# Side-chain recognition between a minibinder and an invasion associated locus B family protein

The target, an invasion associated locus B family protein from Acetobacteraceae: MTTKTATLALLATLAALPAAAQELRWQTRPTGEGVIVAWEVPETGDQSLALFCRSGGRQIEMRLLEERDRARDGVTLPVDFATAGGQQRLSMKGEMQELGDALMLLGSFPADAAWRQLFTAGGALSITLAGETETVPLAGAAPAMTALFDACQGK

The starting minibinder, 65 residues long: MVEEIIEEVRREAAELGMSPIVLARIKRNAYFLAAKASGDGEAKREAERRHKLYKKAHRRLRQSQ

Predicted starting complex, target first:
Amino acid sequence: MTTKTATLALLATLAALPAAAQELRWQTRPTGEGVIVAWEVPETGDQSLALFCRSGGRQIEMRLLEERDRARDGVTLPVDFATAGGQQRLSMKGEMQELGDALMLLGSFPADAAWRQLFTAGGALSITLAGETETVPLAGAAPAMTALFDACQGK
Amino acid sequence: MVEEIIEEVRREAAELGMSPIVLARIKRNAYFLAAKASGDGEAKREAERRHKLYKKAHRRLRQSQ
Repeated sequence: MTTKTATLALLATLAALPAAAQELRWQTRPTGEGVIVAWEVPETGDQSLALFCRSGGRQIEMRLLEERDRARDGVTLPVDFATAGGQQRLSMKGEMQELGDALMLLGSFPADAAWRQLFTAGGALSITLAGETETVPLAGAAPAMTALFDACQGK
Repeated sequence: MVEEIIEEVRREAAELGMSPIVLARIKRNAYFLAAKASGDGEAKREAERRHKLYKKAHRRLRQSQ
């Protein structure tokens, strides 16, 4: 009667849970020149949001995948970023990717305390463009963002 | 309609051992290029229709994270 307990445990542990929940992750990649942090499917080109800073550069560059069809190639739009750690507004320019159908929004900002607090607060990042808001979870982001900001500030 | 595409992508991605987000991106790009390469006509309009569907599916799959 009791010999079946181990069989149930095997089925429960194999079936389900971890694979589907972890498609997108915050990844940190040191480069020879600086640090990249991205919300991405790891080891692919499918990045929703990427941040780069040359070591000591003090200016963080951002690329954001625009899927709401609110931007055009070469056009600059205001984008609002909000977390529990604050709010920031950035003018971002649309760039159509030549070999695909993706429009990226490009912008940059200083590696200062306000931007650090925004990205390290946890919870979710709200990104608002043309009155529409999308969110990105910040779970797992804080160590990556700390590494990015530290490198960017020459630390 | 988009839901059927999403479920098809998830099933195919599981069989291929790959991310459904990545598979949807590959398919949306393929239909974009097919439409760009097609002359005016029904084939181009169909490729454009499927491109829009897979673009929506890709976005929905990313948002379900």

The site consisted mostly of loops and was strongly acidic. Target residues E23, D46, E67, D69, D101 and E134 supplied carboxylates, while L24 and V41 offered a nonpolar patch. The binder faced them mainly with helices 2 and 3. All structures and outcomes described here were computed, and none was measured. Each mutant was compared with the template, the best design up to that point.

## 1. R59→D

The predicted effect of R59→D, in helix 3, was strongly negative. The arginine had rested against target E67 and formed a salt bridge with E134. The mutant could not be placed reliably, probably because aspartate brought a negative charge near both glutamates.

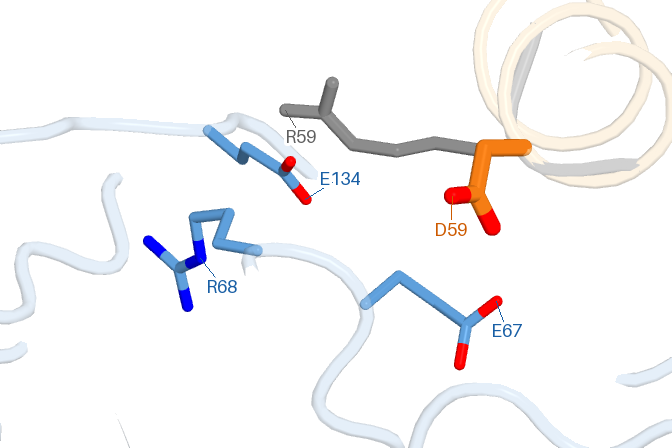
R59→D overlaid on the template's pose, with the old side chain gray, the new one orange and target E67, R68 and E134 blue. Throughout, dashed lines are the polar contacts of just the one model drawn; the text counts only contacts that most of the models share.

## 2. R25→N

With R25→N in helix 2, the design ranked far lower. R25 had lain against target D46 as its salt-bridge partner. Asparagine is shorter and neutral, so loss of this pairing may explain why no dependable binding mode emerged.

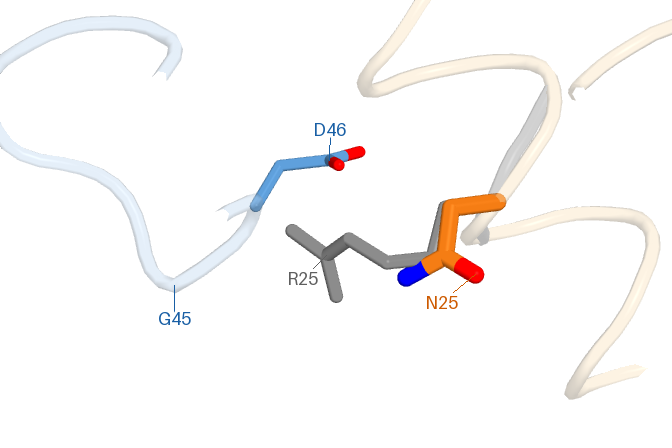
R25→N superimposed on the template's pose, beside target G45 and D46.

## 3. F32→I

The helix 2 edit F32→I left predicted affinity about level. The ring had covered target G100 and D101, whereas isoleucine met only D101. New contacts, from binder L33 to target L99 and from binder K55 to the target's D101 backbone, may have compensated. The template kept F32.

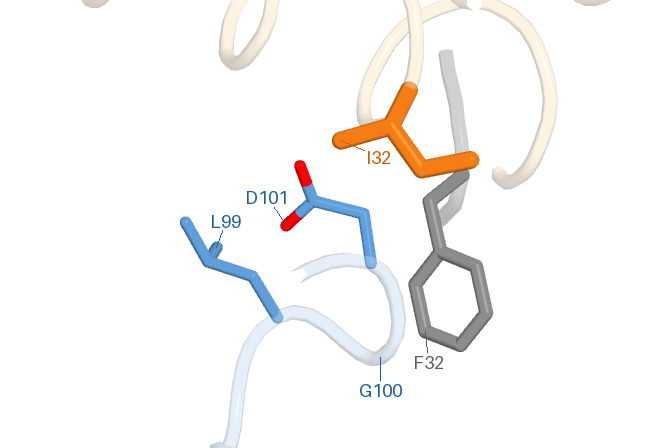
F32→I with target L99, G100 and D101.

## 4. V22→Q

V22→Q, in helix 2, was predicted to be harmless, but brought no gain and was not retained. Valine had touched target V41 and T44, and glutamine preserved the T44 contact. The position apparently tolerated a neutral polar group.

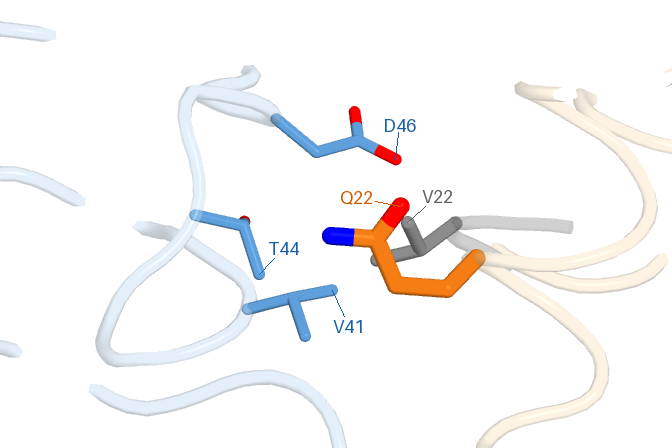
V22→Q near target V41, T44 and D46.

## 5. R59→K

The R59→K mutant ranked alongside the template, which stayed unchanged. Lysine gave up the salt bridge to target E134, but remained against E67 and hydrogen-bonded to its backbone. That bridge therefore seemed dispensable, and its loss alone was unlikely to explain the aspartate result.

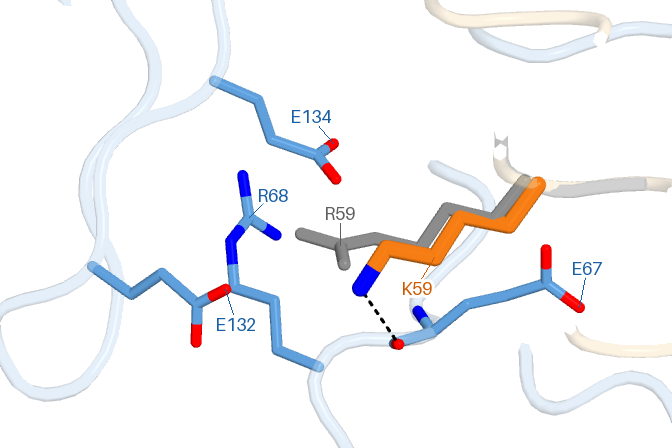
R59→K among target E67, R68, E132 and E134.

## 6. H58→R

H58→R, in helix 3, was predicted to bind better and became the template. Histidine's hydrogen bond to target D46 gave way to salt bridges with both D46 and E67. A long side chain ending in a broad, charged guanidinium group plausibly suited this pair of carboxylates. Elsewhere, binder R59 and Q63 settled against target R68 and E134, respectively, while binder R28 lost its bridge to target D101.

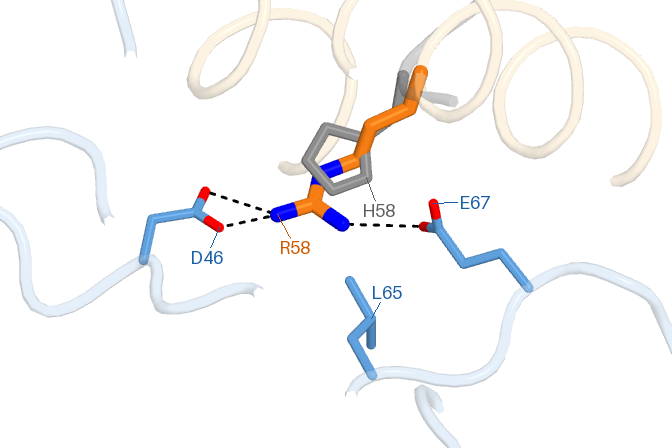
H58→R with target D46, L65 and E67.

## 7. N29→D/R59→E

Predicted affinity was far lower for N29→D/R59→E, and the modelled complex was unreliable. In the template, N29 of helix 2 hydrogen-bonded to target D101, and R59 paired with target E132 and E134. Both edits put acids near acids, making repulsion a likely cause, although their contributions could not be separated.

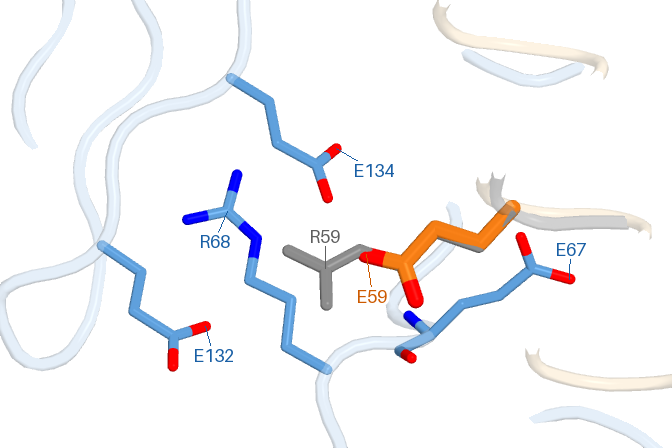
R59→E from the double mutant, overlaid on the template's pose near target E67, R68, E132 and E134.

## 8. R62→I

R62→I, late in helix 3, was predicted to be very harmful. Arginine had hydrogen-bonded to target S48, leaned on L65 and formed a salt bridge with E67. The mutant had no well-defined placement. Lost polar contacts or an awkward fit of the β-branched isoleucine could have been responsible, so this result did not establish a need for arginine.

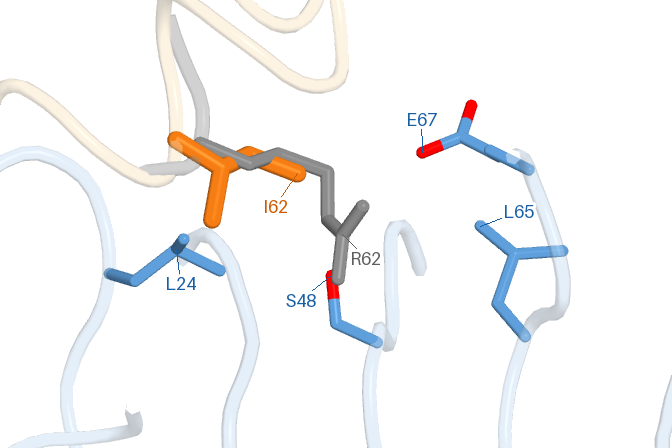
R62→I beside target L24, S48, L65 and E67.

## 9. S19→F

The design carrying S19→F, in the loop before helix 2, ranked far lower. Serine had hydrogen-bonded to target E23. Phenylalanine lacks the hydroxyl and may also have crowded the interface, though the mutant's pose was too uncertain to confirm this.

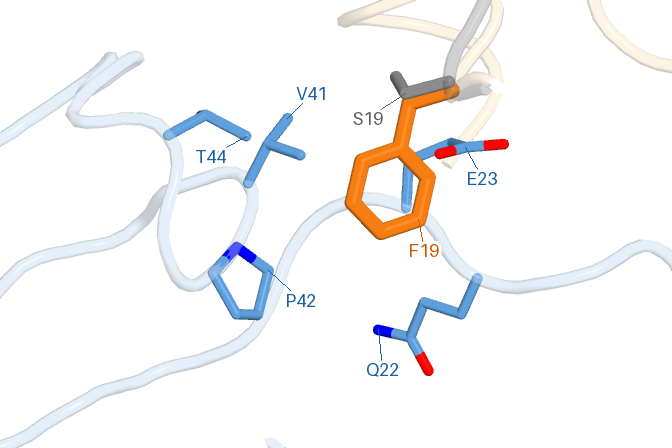
S19→F set onto the template's pose, with target Q22, E23, V41, P42 and T44.

## 10. R59→F

R59→F had a positive predicted effect and was carried forward. Arginine had bridged to target E132 and E134, but also lay close to the like charge of target R68. Phenylalanine rested against R68 and E134, probably relieving that repulsion while covering their aliphatic segments. Binder R28 and K55 also gained salt bridges to target D101, although binder Q63 and Q65 lost hydrogen bonds.

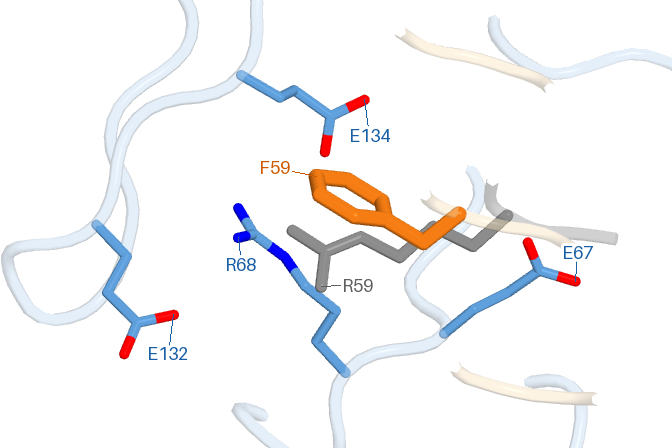
R59→F among target E67, R68, E132 and E134.

## 11. K56→E

The predicted effect of K56→E, in helix 3, was neutral, and the edit was not kept. Lysine had made no persistent contact, whereas glutamate formed a salt bridge with target R68. Any benefit may have been offset as binder H51 and K55 lost polar contacts with target D101.

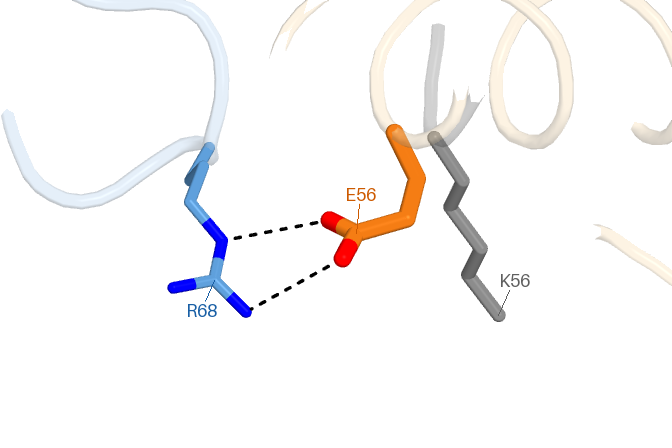
K56→E and target R68.

## 12. R58→K

The R58→K mutant was predicted to bind much worse. Lysine retained the salt bridges to target D46 and E67, so the local contacts did not explain the drop. Contacts from binder V22 to target D46 and from binder Q63 to target E134 and T135 disappeared as others formed, suggesting that arginine's shape helped to seat the wider interface.

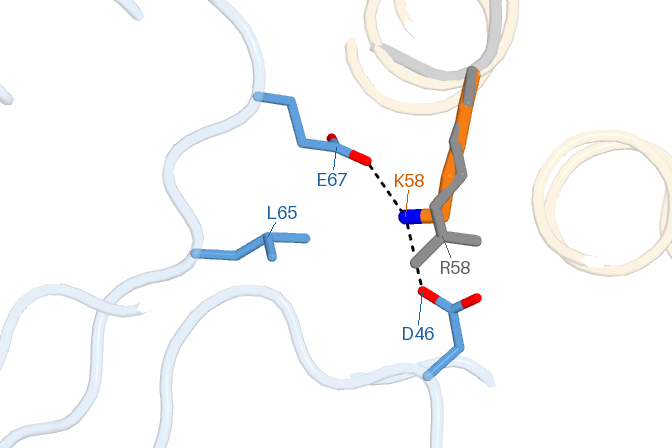
R58→K near target D46, L65 and E67, with the template overlaid on the mutant's pose.

## 13. N29→G/R62→A

Together, N29→G/R62→A ranked higher and gave a new template. N29 had only grazed target G100, and glycine similarly brushed D101. Alanine kept a faint contact with target L24, surrendering arginine's bonds to S48, E67 and E134, while binder R58 took up a hydrogen bond to target S48.

Neither edit could be credited alone. R62 was nevertheless dispensable in this setting, which hinted that isoleucine's shape had contributed to the earlier penalty, although the template had since changed.

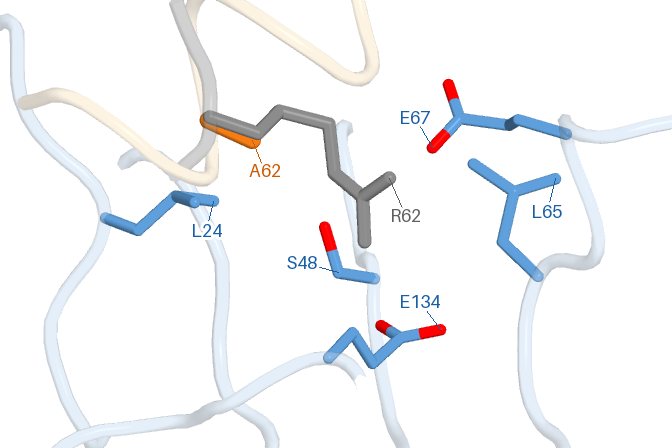
R62→A from the double mutant, with target L24, S48, L65, E67 and E134.

## 14. V22→E

V22→E gave much lower predicted affinity. Valine had nestled against target V41, T44 and D46, and the mutant yielded no trustworthy arrangement. Since the similarly sized glutamine had been tolerated earlier, negative charge near target D46 was the likelier problem.

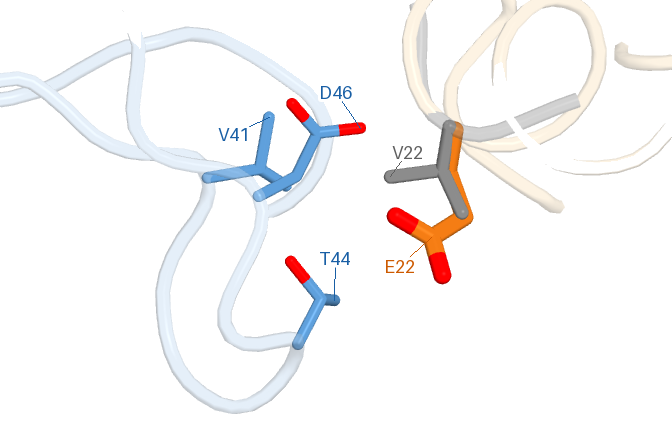
V22→E superimposed on the template's pose, beside target V41, T44 and D46.

## 15. K55→T

A large negative effect was predicted for K55→T in helix 3. Lysine had run along target E67 and formed a salt bridge with D69. Threonine has neither that reach nor that charge and is less suited to a helix, which may explain why the mutant's placement was uncertain.

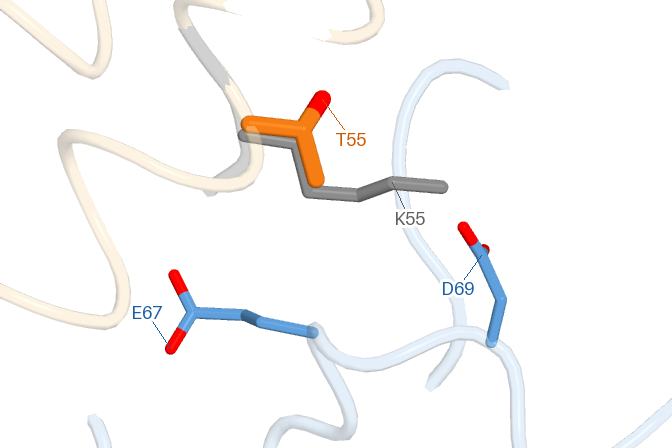
K55→T overlaid on the template's pose, near target E67 and D69.

## 16. Q65→K

Q65→K, at the binder's C terminus, ranked far below the template. Glutamine had lain against target E23 and L24 and hydrogen-bonded to the L24 backbone. Lysine merely skimmed E23, and binder Q63 no longer rested against target E134. The amide's fit apparently mattered more here than added positive charge.

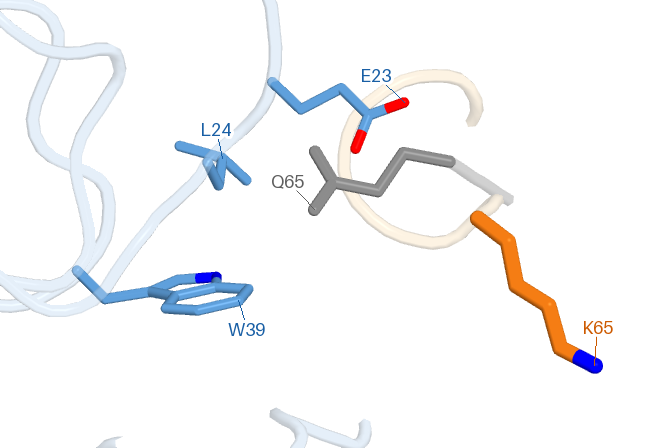
Q65→K with target E23, L24 and W39.

## The resulting design and the target's preferences

The best design carried N29→G/H58→R/R59→F/R62→A. It ranked far higher than the starting binder, and its interface was predicted with confidence.

Its sequence: MVEEIIEEVRREAAELGMSPIVLARIKRGAYFLAAKASGDGEAKREAERRHKLYKKARFRLAQSQ

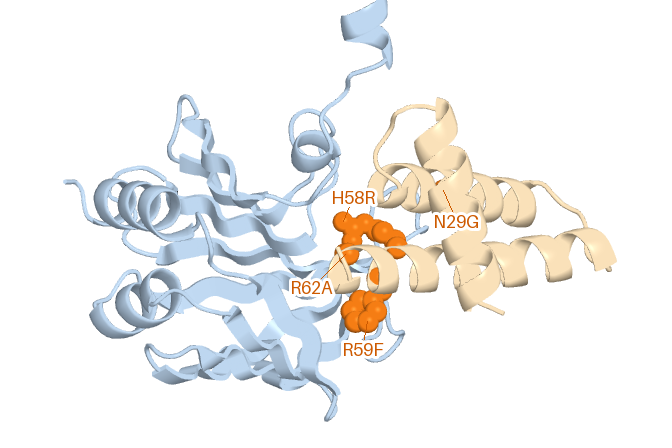
The whole final complex, with the target pale blue, the binder pale orange and side chains that differ from the start as orange spheres.

The predictions favored long, positively charged binder side chains at particular carboxylates: R25 at target D46, K55 at target D69, and R58 between target D46 and E67, where lysine was no substitute. Binder R28 and H51 engaged target D101, and binder I21 covered target L24 and V41, though these three were never varied.

Elsewhere, the favored binder residues were uncharged. Phenylalanine suited position 59 beside target R68, while valine or glutamine served at 22 and phenylalanine or isoleucine at 32. S19 and Q65 supplied hydrogen bonds to the target backbone, and the small G29 and A62 were favored as a pair.

The predictions argued against acids at binder positions 22 and 59, short neutral residues at 25 and 55, a bulky ring at 19, isoleucine at 62 and lysine at 65. Even on this acidic surface, positive charge appeared to help only where its reach, shape and neighbors fitted.